# Fitting a nanobody to an Agrobacterium DUF7352 protein

A histidine sits on a loop of this target, flanked in sequence by strand leucines, offering a ring that can both stack and hydrogen-bond. It belongs to a DUF7352 domain-containing protein from Agrobacterium, and our binder is a 126-residue nanobody. Every structure and outcome here comes from a prediction model, and none has been measured in an assay.

The target: MAIAVHKQSIDLNKDVQSDSTVTLKLPPWSEILAIAEQEVGSGRLAVWYRCNPGLPSDCDRTIHVVGIGHPCPPKVKARYISTILLHGGSLVLHFFEEAA

The starting nanobody: EVQLLESGGGLVQAGDSLRLSCAASGRSFILSRMGWFRQAPGKEREFVAAIELFGPSTYYADSVKGRFTISRDNAKNTVYLQMNSLKPEDTAIYYCAARTRDSYSGTMKPSEVDYWGQGTQVTVSS

Numbering runs sequentially along each chain, without an antibody scheme. The histidine is target H87, and the starting nanobody meets it with F29 and I30 from CDR1 and T100 from CDR3. Nearby, CDR2 faces a hydrophobic patch. In each round, a script changes the working design, our best nanobody so far.

## Around the target's histidines

Round 1 is F29R/G55A. Nanobody F29 rests against target H87, while G55 only grazes target S20 and H70. Grafting the pair onto the starting design improves its predicted grip, and both changes carry forward.

R29 stays against H87 and adds a hydrogen bond, and A55 settles onto H70. Nanobody F54 gains a backbone hydrogen bond to S20, though P56 leaves target P71 and R72 loses its bond to target S18. Either the polar contact or the extra methyl could explain the gain.

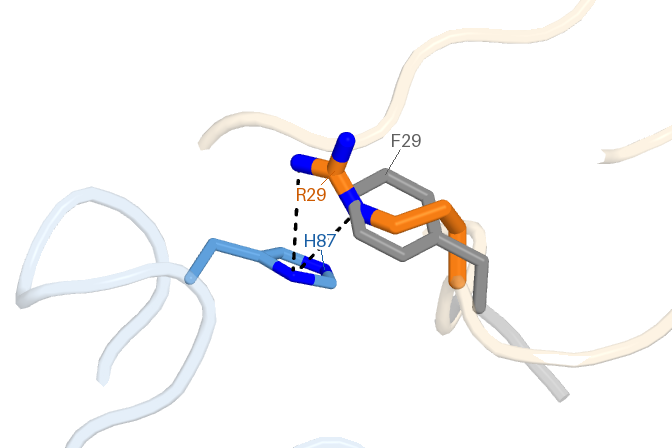
F29R beside target H87, with the old side chain in gray, the new one in orange and target residues in blue. Each close-up shows one of several predicted models, with close polar atoms joined by dashes; the text counts only contacts that most of the models share.

Round 2 tries S28T/A55Q. Nanobody S28 brushes target G41, and A55 lies against target H70. After these changes, predicted affinity is much lower, and the model cannot place the nanobody with confidence. Glutamine may be too long for the space alanine fills, though the threonine could also contribute.

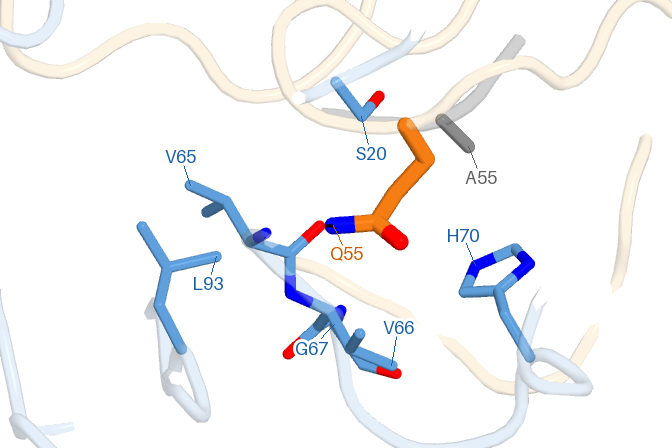
A55Q among target S20, V65, G67 and H70.

## The hydrophobic center

Round 3 brings I30S/T100H. Nanobody I30 nestles among target L12, G43, L86 and L91, its backbone bonded to H87, while T100 lightly touches H87 and L91. Against the working design, the variant is predicted to be far weaker, with no reliable pose. Serine offers little to a cluster of leucines, and histidine may crowd its neighbors.

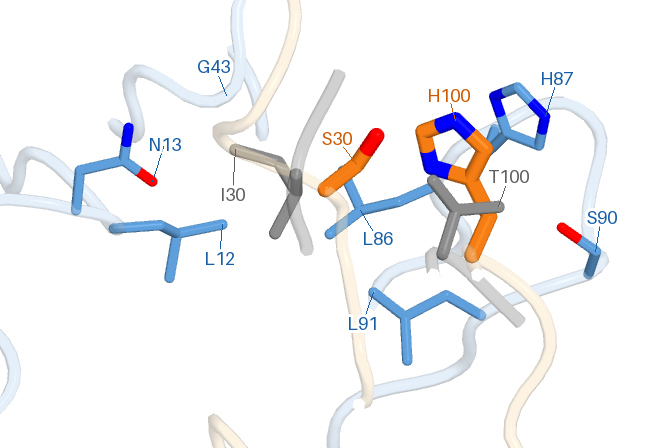
I30S/T100H with target L12, L86, H87 and L91.

Round 4 tests F54N/S103R. Nanobody F54 covers target L12, V16, V65 and L93, besides its backbone bond to S20, and S103 skims target I68 and H70. The modelled interaction suffers badly, and no convincing complex emerges. A small polar amide is probably a poor substitute for a ring on this greasy patch, although the arginine's share is unknown.

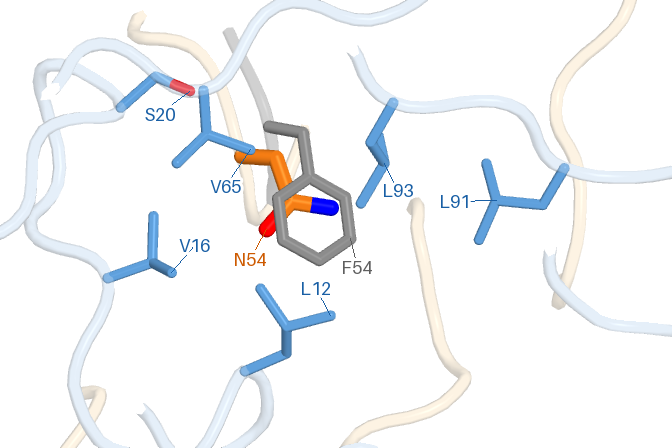
F54N, laid onto the earlier design's pose, with target L12, V16, V65 and L93.

Round 5, I30G/R101G, removes two nanobody side chains: the isoleucine among the target's leucines and an arginine resting on target S90. Predicted binding deteriorates.

G30 makes backbone hydrogen bonds to target N13 and H87 but loses the hydrophobic contacts, and G101 hardly reaches S90. Nanobody R29 abandons H87 for a salt bridge with target D11. The new polar contacts apparently cannot repay the lost packing, and two glycines may also loosen the loops.

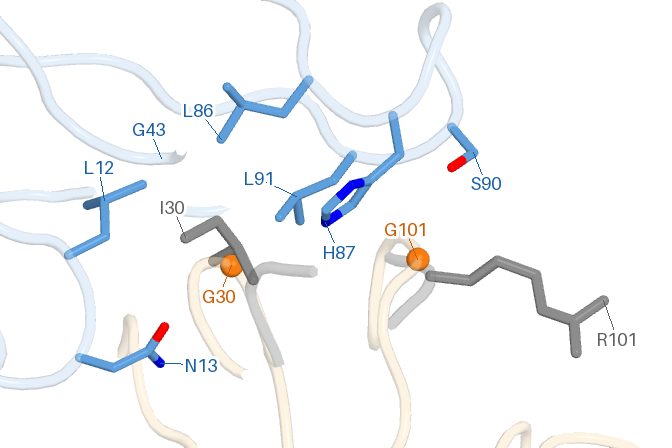
I30G/R101G with target L12, N13, H87, S90 and L91.

## The strand beside CDR3

Round 6 is R29L/D102V. Nanobody R29 hydrogen-bonds to target H87. D102 touches target I68 and L91, pairs backbone to backbone with S90, and bonds to the backbone of V92. Adding these changes greatly loosens the predicted grip, leaving the pose uncertain. Neither new side chain can hydrogen-bond, which may matter at either position.

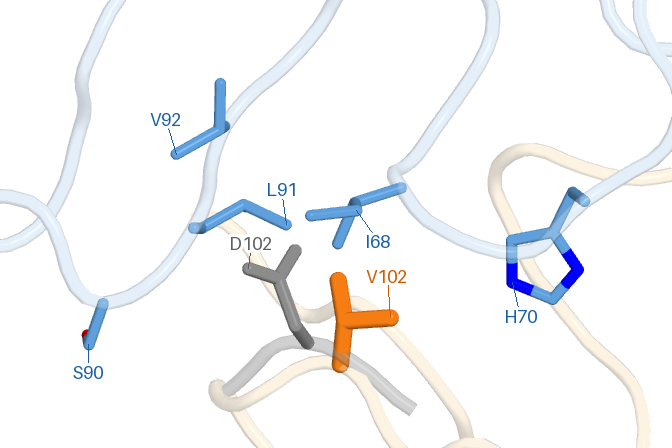
D102V beside target I68, S90, L91 and V92.

Round 7 makes P56S/D102Q. Nanobody P56 grazes target S18 and D19, and D102 holds the strand from target S90 to V92. Computed affinity comes out lower.

Yet S56 grazes the same residues, and Q102 keeps the aspartate's contacts while fitting against V92 too. The contacts do not explain the drop, though losing proline's rigidity is one possibility.

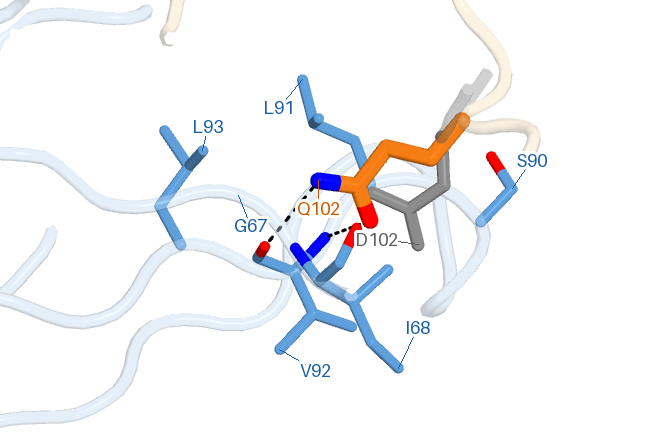
D102Q with target I68, S90, L91 and V92.

## From the rim back to the center

Round 8 tries S28R/L53W. Both nanobody positions are marginal, with S28 just reaching target G41 and L53 just reaching target V16. The variant is predicted to be stronger and becomes the working design.

R28 still only brushes G41, while W53 spreads lightly over target L12, N13, V16, Q17 and S20. Nanobody F54 gains a backbone bond to target G67, and T100 one to H87, although R29 loses its hydrogen bond to H87 and I30 leaves L86. The broad indole may help seat CDR2, but its effect cannot be separated from the arginine's.

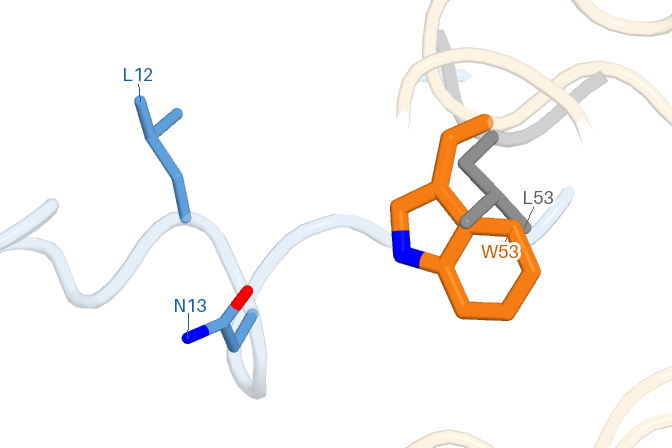
L53W near target L12 and N13.

Round 9 tests R101W/D102L, at the nanobody arginine against target S90 and the aspartate bonded to target S90 and V92. The predicted interaction suffers.

W101 still rests on S90. L102 keeps the backbone pairing and touches target G67, H70 and L91, but the bond to V92 disappears, as do those from nanobody F54 to G67 and S103 to H70. Position 102 seems to favor a short polar side chain, though the tryptophan may share the blame.

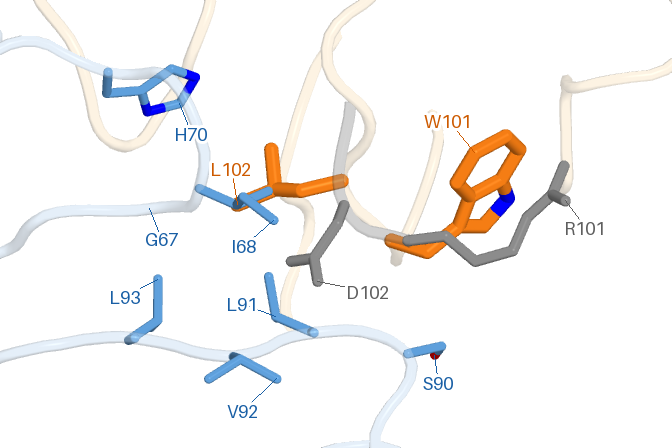
R101W/D102L with target G67, H70, S90, L91 and V92.

Round 10 is I30V/F54G. Nanobody I30 contacts target L12, G43 and L91, and F54 covers the patch running from L12 to L93. Modelled binding deteriorates sharply, with no trustworthy placement. Deleting a whole ring probably costs more than trimming one carbon from isoleucine, but both happen together.

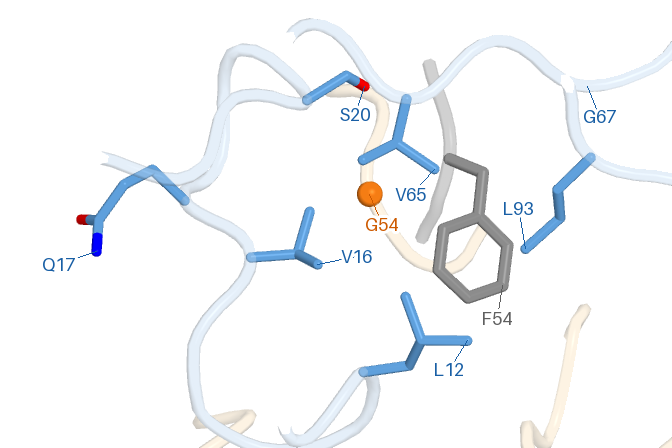
F54G with target L12, V16, V65 and L93.

## The outer edge of CDR3 and the CDR1 contacts

Round 11 brings Y59K/Y104D. Nanobody Y59 skims target H70, and Y104 lies over target G69. Putting these into the working design loosens its predicted grip.

K59 finds no lasting partner, D104 scarcely meets G69, and the backbone bonds to G67 and H70 are lost. Glycine leaves the target's backbone exposed, a flat surface that a ring likely covers better than a carboxylate.

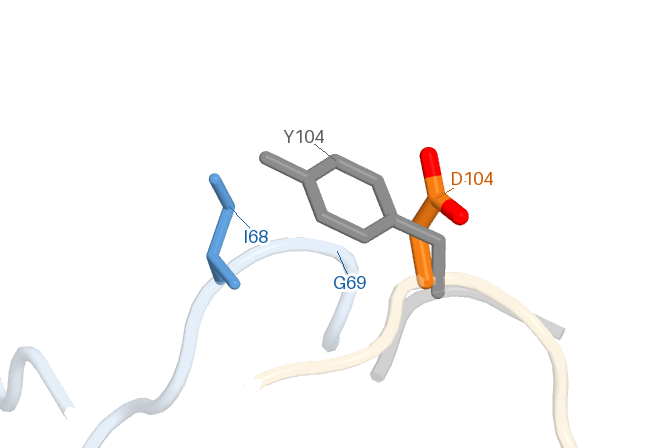
Y104D beside target I68 and G69.

Round 12 tries R29L/Y104S, replacing the nanobody residues against target H87 and G69. Afterwards, expected affinity is much lower.

L29 leaves H87 and only grazes target N13, S104 has no stable contact, and nanobody I30 slips off target L91. Both positions may need a large side chain to reach their partners.

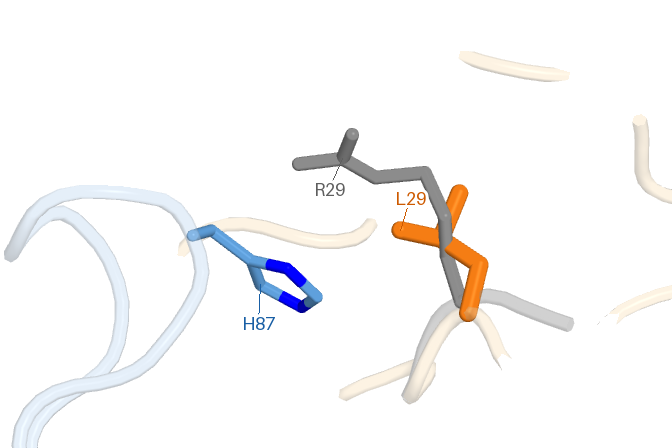
R29L near target H87.

Round 13 makes I30Y/S103D. Nanobody I30 sits between target L12, G43 and L91, while the backbone of S103 bonds to target H70. The variant is computed to be far weaker, and the model settles on no dependable pose. Tyrosine may be too bulky for the isoleucine's niche, and the added charge at 103 could compound that.

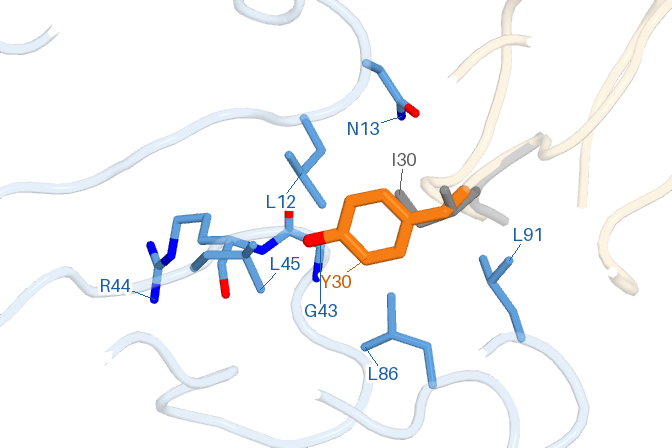
I30Y among target L12, G43, L86 and L91.

Round 14 tests T100L/R101Y. Nanobody T100 touches target H87 and bonds to it through the backbone, and R101 leans on target S90. The modelled interaction suffers.

Both replacements keep their neighbors, but the bond from position 100 goes, along with the backbone bonds to target G67 and H70. The bulkier pair may shift CDR3 enough to spoil that geometry.

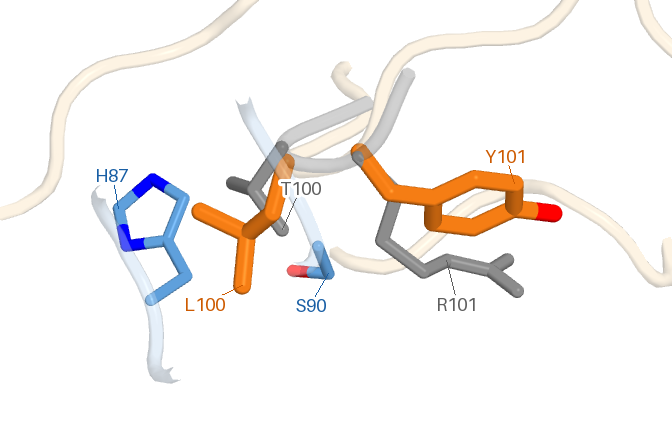
T100L/R101Y with target H87 and S90.

Round 15 is R29N/I30Y, changing the nanobody arginine against target H87 and the isoleucine beside it. Predicted binding falls steeply.

N29 turns to hydrogen-bond with target N13. Y30 keeps its backbone bond to H87 and touches G43 and L86, but loses L12 and L91, and nanobody T100 loses its bond to H87. As in round 13, the ring seems a poor fit, though again it has a companion change.

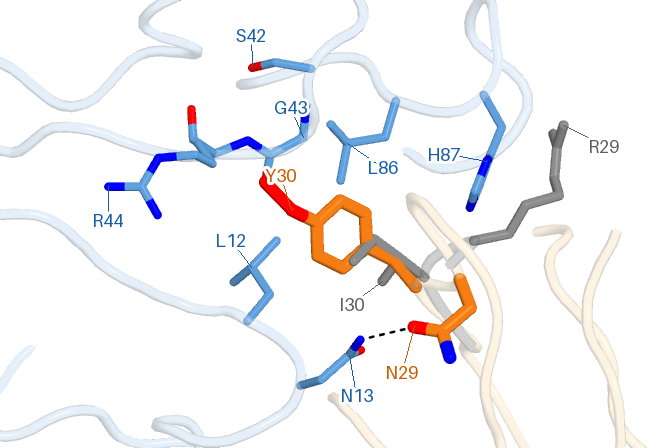
R29N/I30Y with target L12, N13, G43, L86 and H87.

## The stretch from target L12 to S20

Round 16 brings R33N/P56R. Nanobody R33 lightly touches target H70, and P56 now rests on target D19. Grafting in this pair greatly weakens the predicted hold.

N33 makes no persistent contact, and R56 lies against D19 without forming a salt bridge. Nanobody F54 loses target L12 and G67, while framework residues R72 and N74 shift their hydrogen bonds. As in round 7, proline may be needed to shape CDR2, although neither round isolates it.

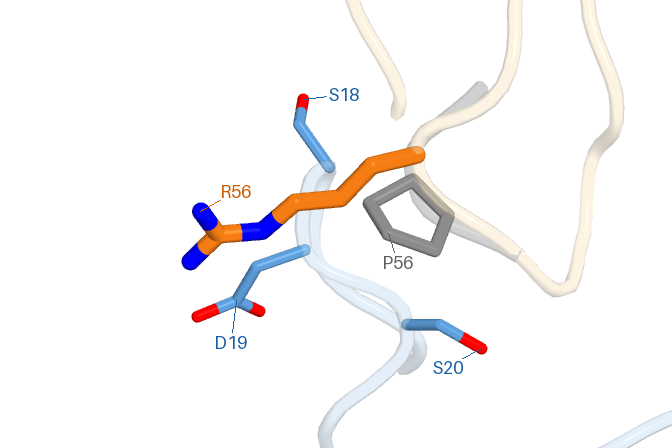
P56R beside target S18, D19 and S20.

Round 17 tries L31H/R99L, at two nanobody positions with no regular contact with the target. After these changes, predicted affinity is higher, and both join the working design.

H31 sits against target N13 and hydrogen-bonds to it through both backbone and side chain. Nanobody I30 now touches N13 too, and R28 gains a salt bridge with target E39 and a bond to the backbone of G41. Histidine's polar ring suits an asparagine and is the likelier contributor, but L99, still out of contact, could act indirectly.

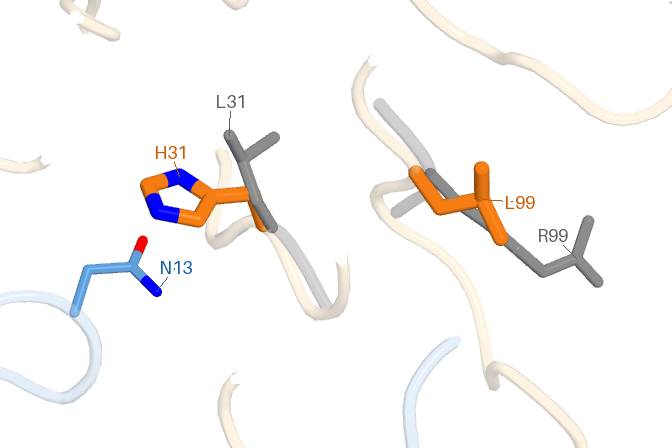
L31H/R99L with target N13.

Round 18 tests F54Y/R101H. Nanobody F54 covers target L12, V16, V65 and L93, and R101 touches target S90. The variant is predicted to be far weaker than the working design.

H101 stays on S90 and Y54 keeps most of the patch, but it loses L12. Nanobody R28 also gives up E39 and G41. The added hydroxyl may be awkward in so nonpolar a spot.

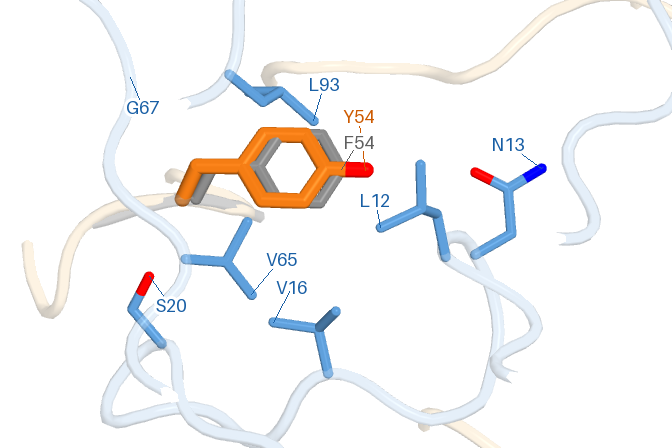
F54Y with target L12, V16, V65 and L93.

Round 19 makes S32T/F54Y, pairing the same change at the hydrophobic patch with one at a nanobody serine that grazes target L91. The computed interaction suffers heavily, and the pose becomes unreliable. Two large drops with different partners point toward the tyrosine, though it is never tried alone.

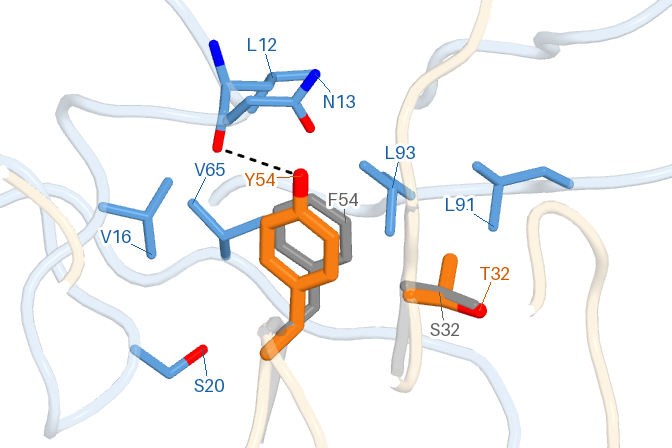
S32T/F54Y with target L12, V16, V65, L91 and L93.

## What this target wants

The best design overall comes from round 17 and carries S28R/F29R/L31H/L53W/G55A/R99L. It is predicted to bind far better than the start, with a confidently modelled interface.

Its sequence: EVQLLESGGGLVQAGDSLRLSCAASGRRRIHSRMGWFRQAPGKEREFVAAIEWFAPSTYYADSVKGRFTISRDNAKNTVYLQMNSLKPEDTAIYYCAALTRDSYSGTMKPSEVDYWGQGTQVTVSS

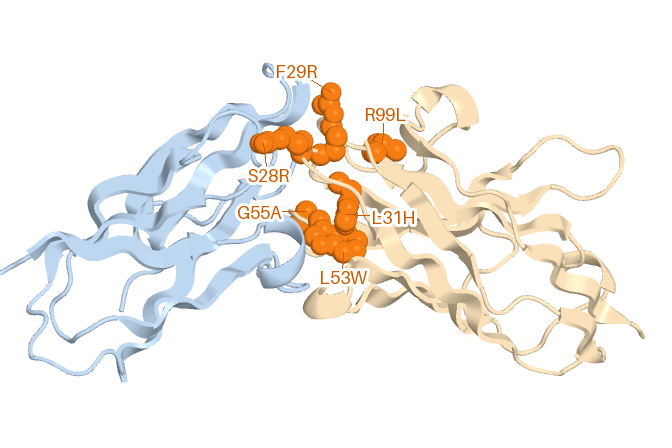
The final complex, with the target in pale blue, the nanobody in pale orange and side chains that differ from the start as orange spheres.

Changes always come in pairs here, so preferences at single positions remain inferences. At the center, the predictions favor keeping nanobody F54 on target L12, V16, V65 and L93, and I30 between target L12, G43 and L91. Every variant that shrinks, enlarges or adds polarity to either is predicted to bind less well.

Around that center, they favor side chains with reach and hydrogen-bonding ability: nanobody R28 toward target E39, R29 against H87, and H31 and W53 at N13. CDR2 seems to prefer a small A55 against target H70 and a rigid P56 by D19. In CDR3, the favored arrangement keeps T100 at target H87, R101 on S90, the short polar D102 along the S90 to V92 strand, a small S103 at H70 and the Y104 ring over I68 and G69.

The predictions argue against disturbing the two hydrophobic anchors, putting leucine or asparagine at 29, or trading the polar CDR3 residues for bulky or greasy ones. The modelled gains come mostly from positions that start with little contact, around a center left intact.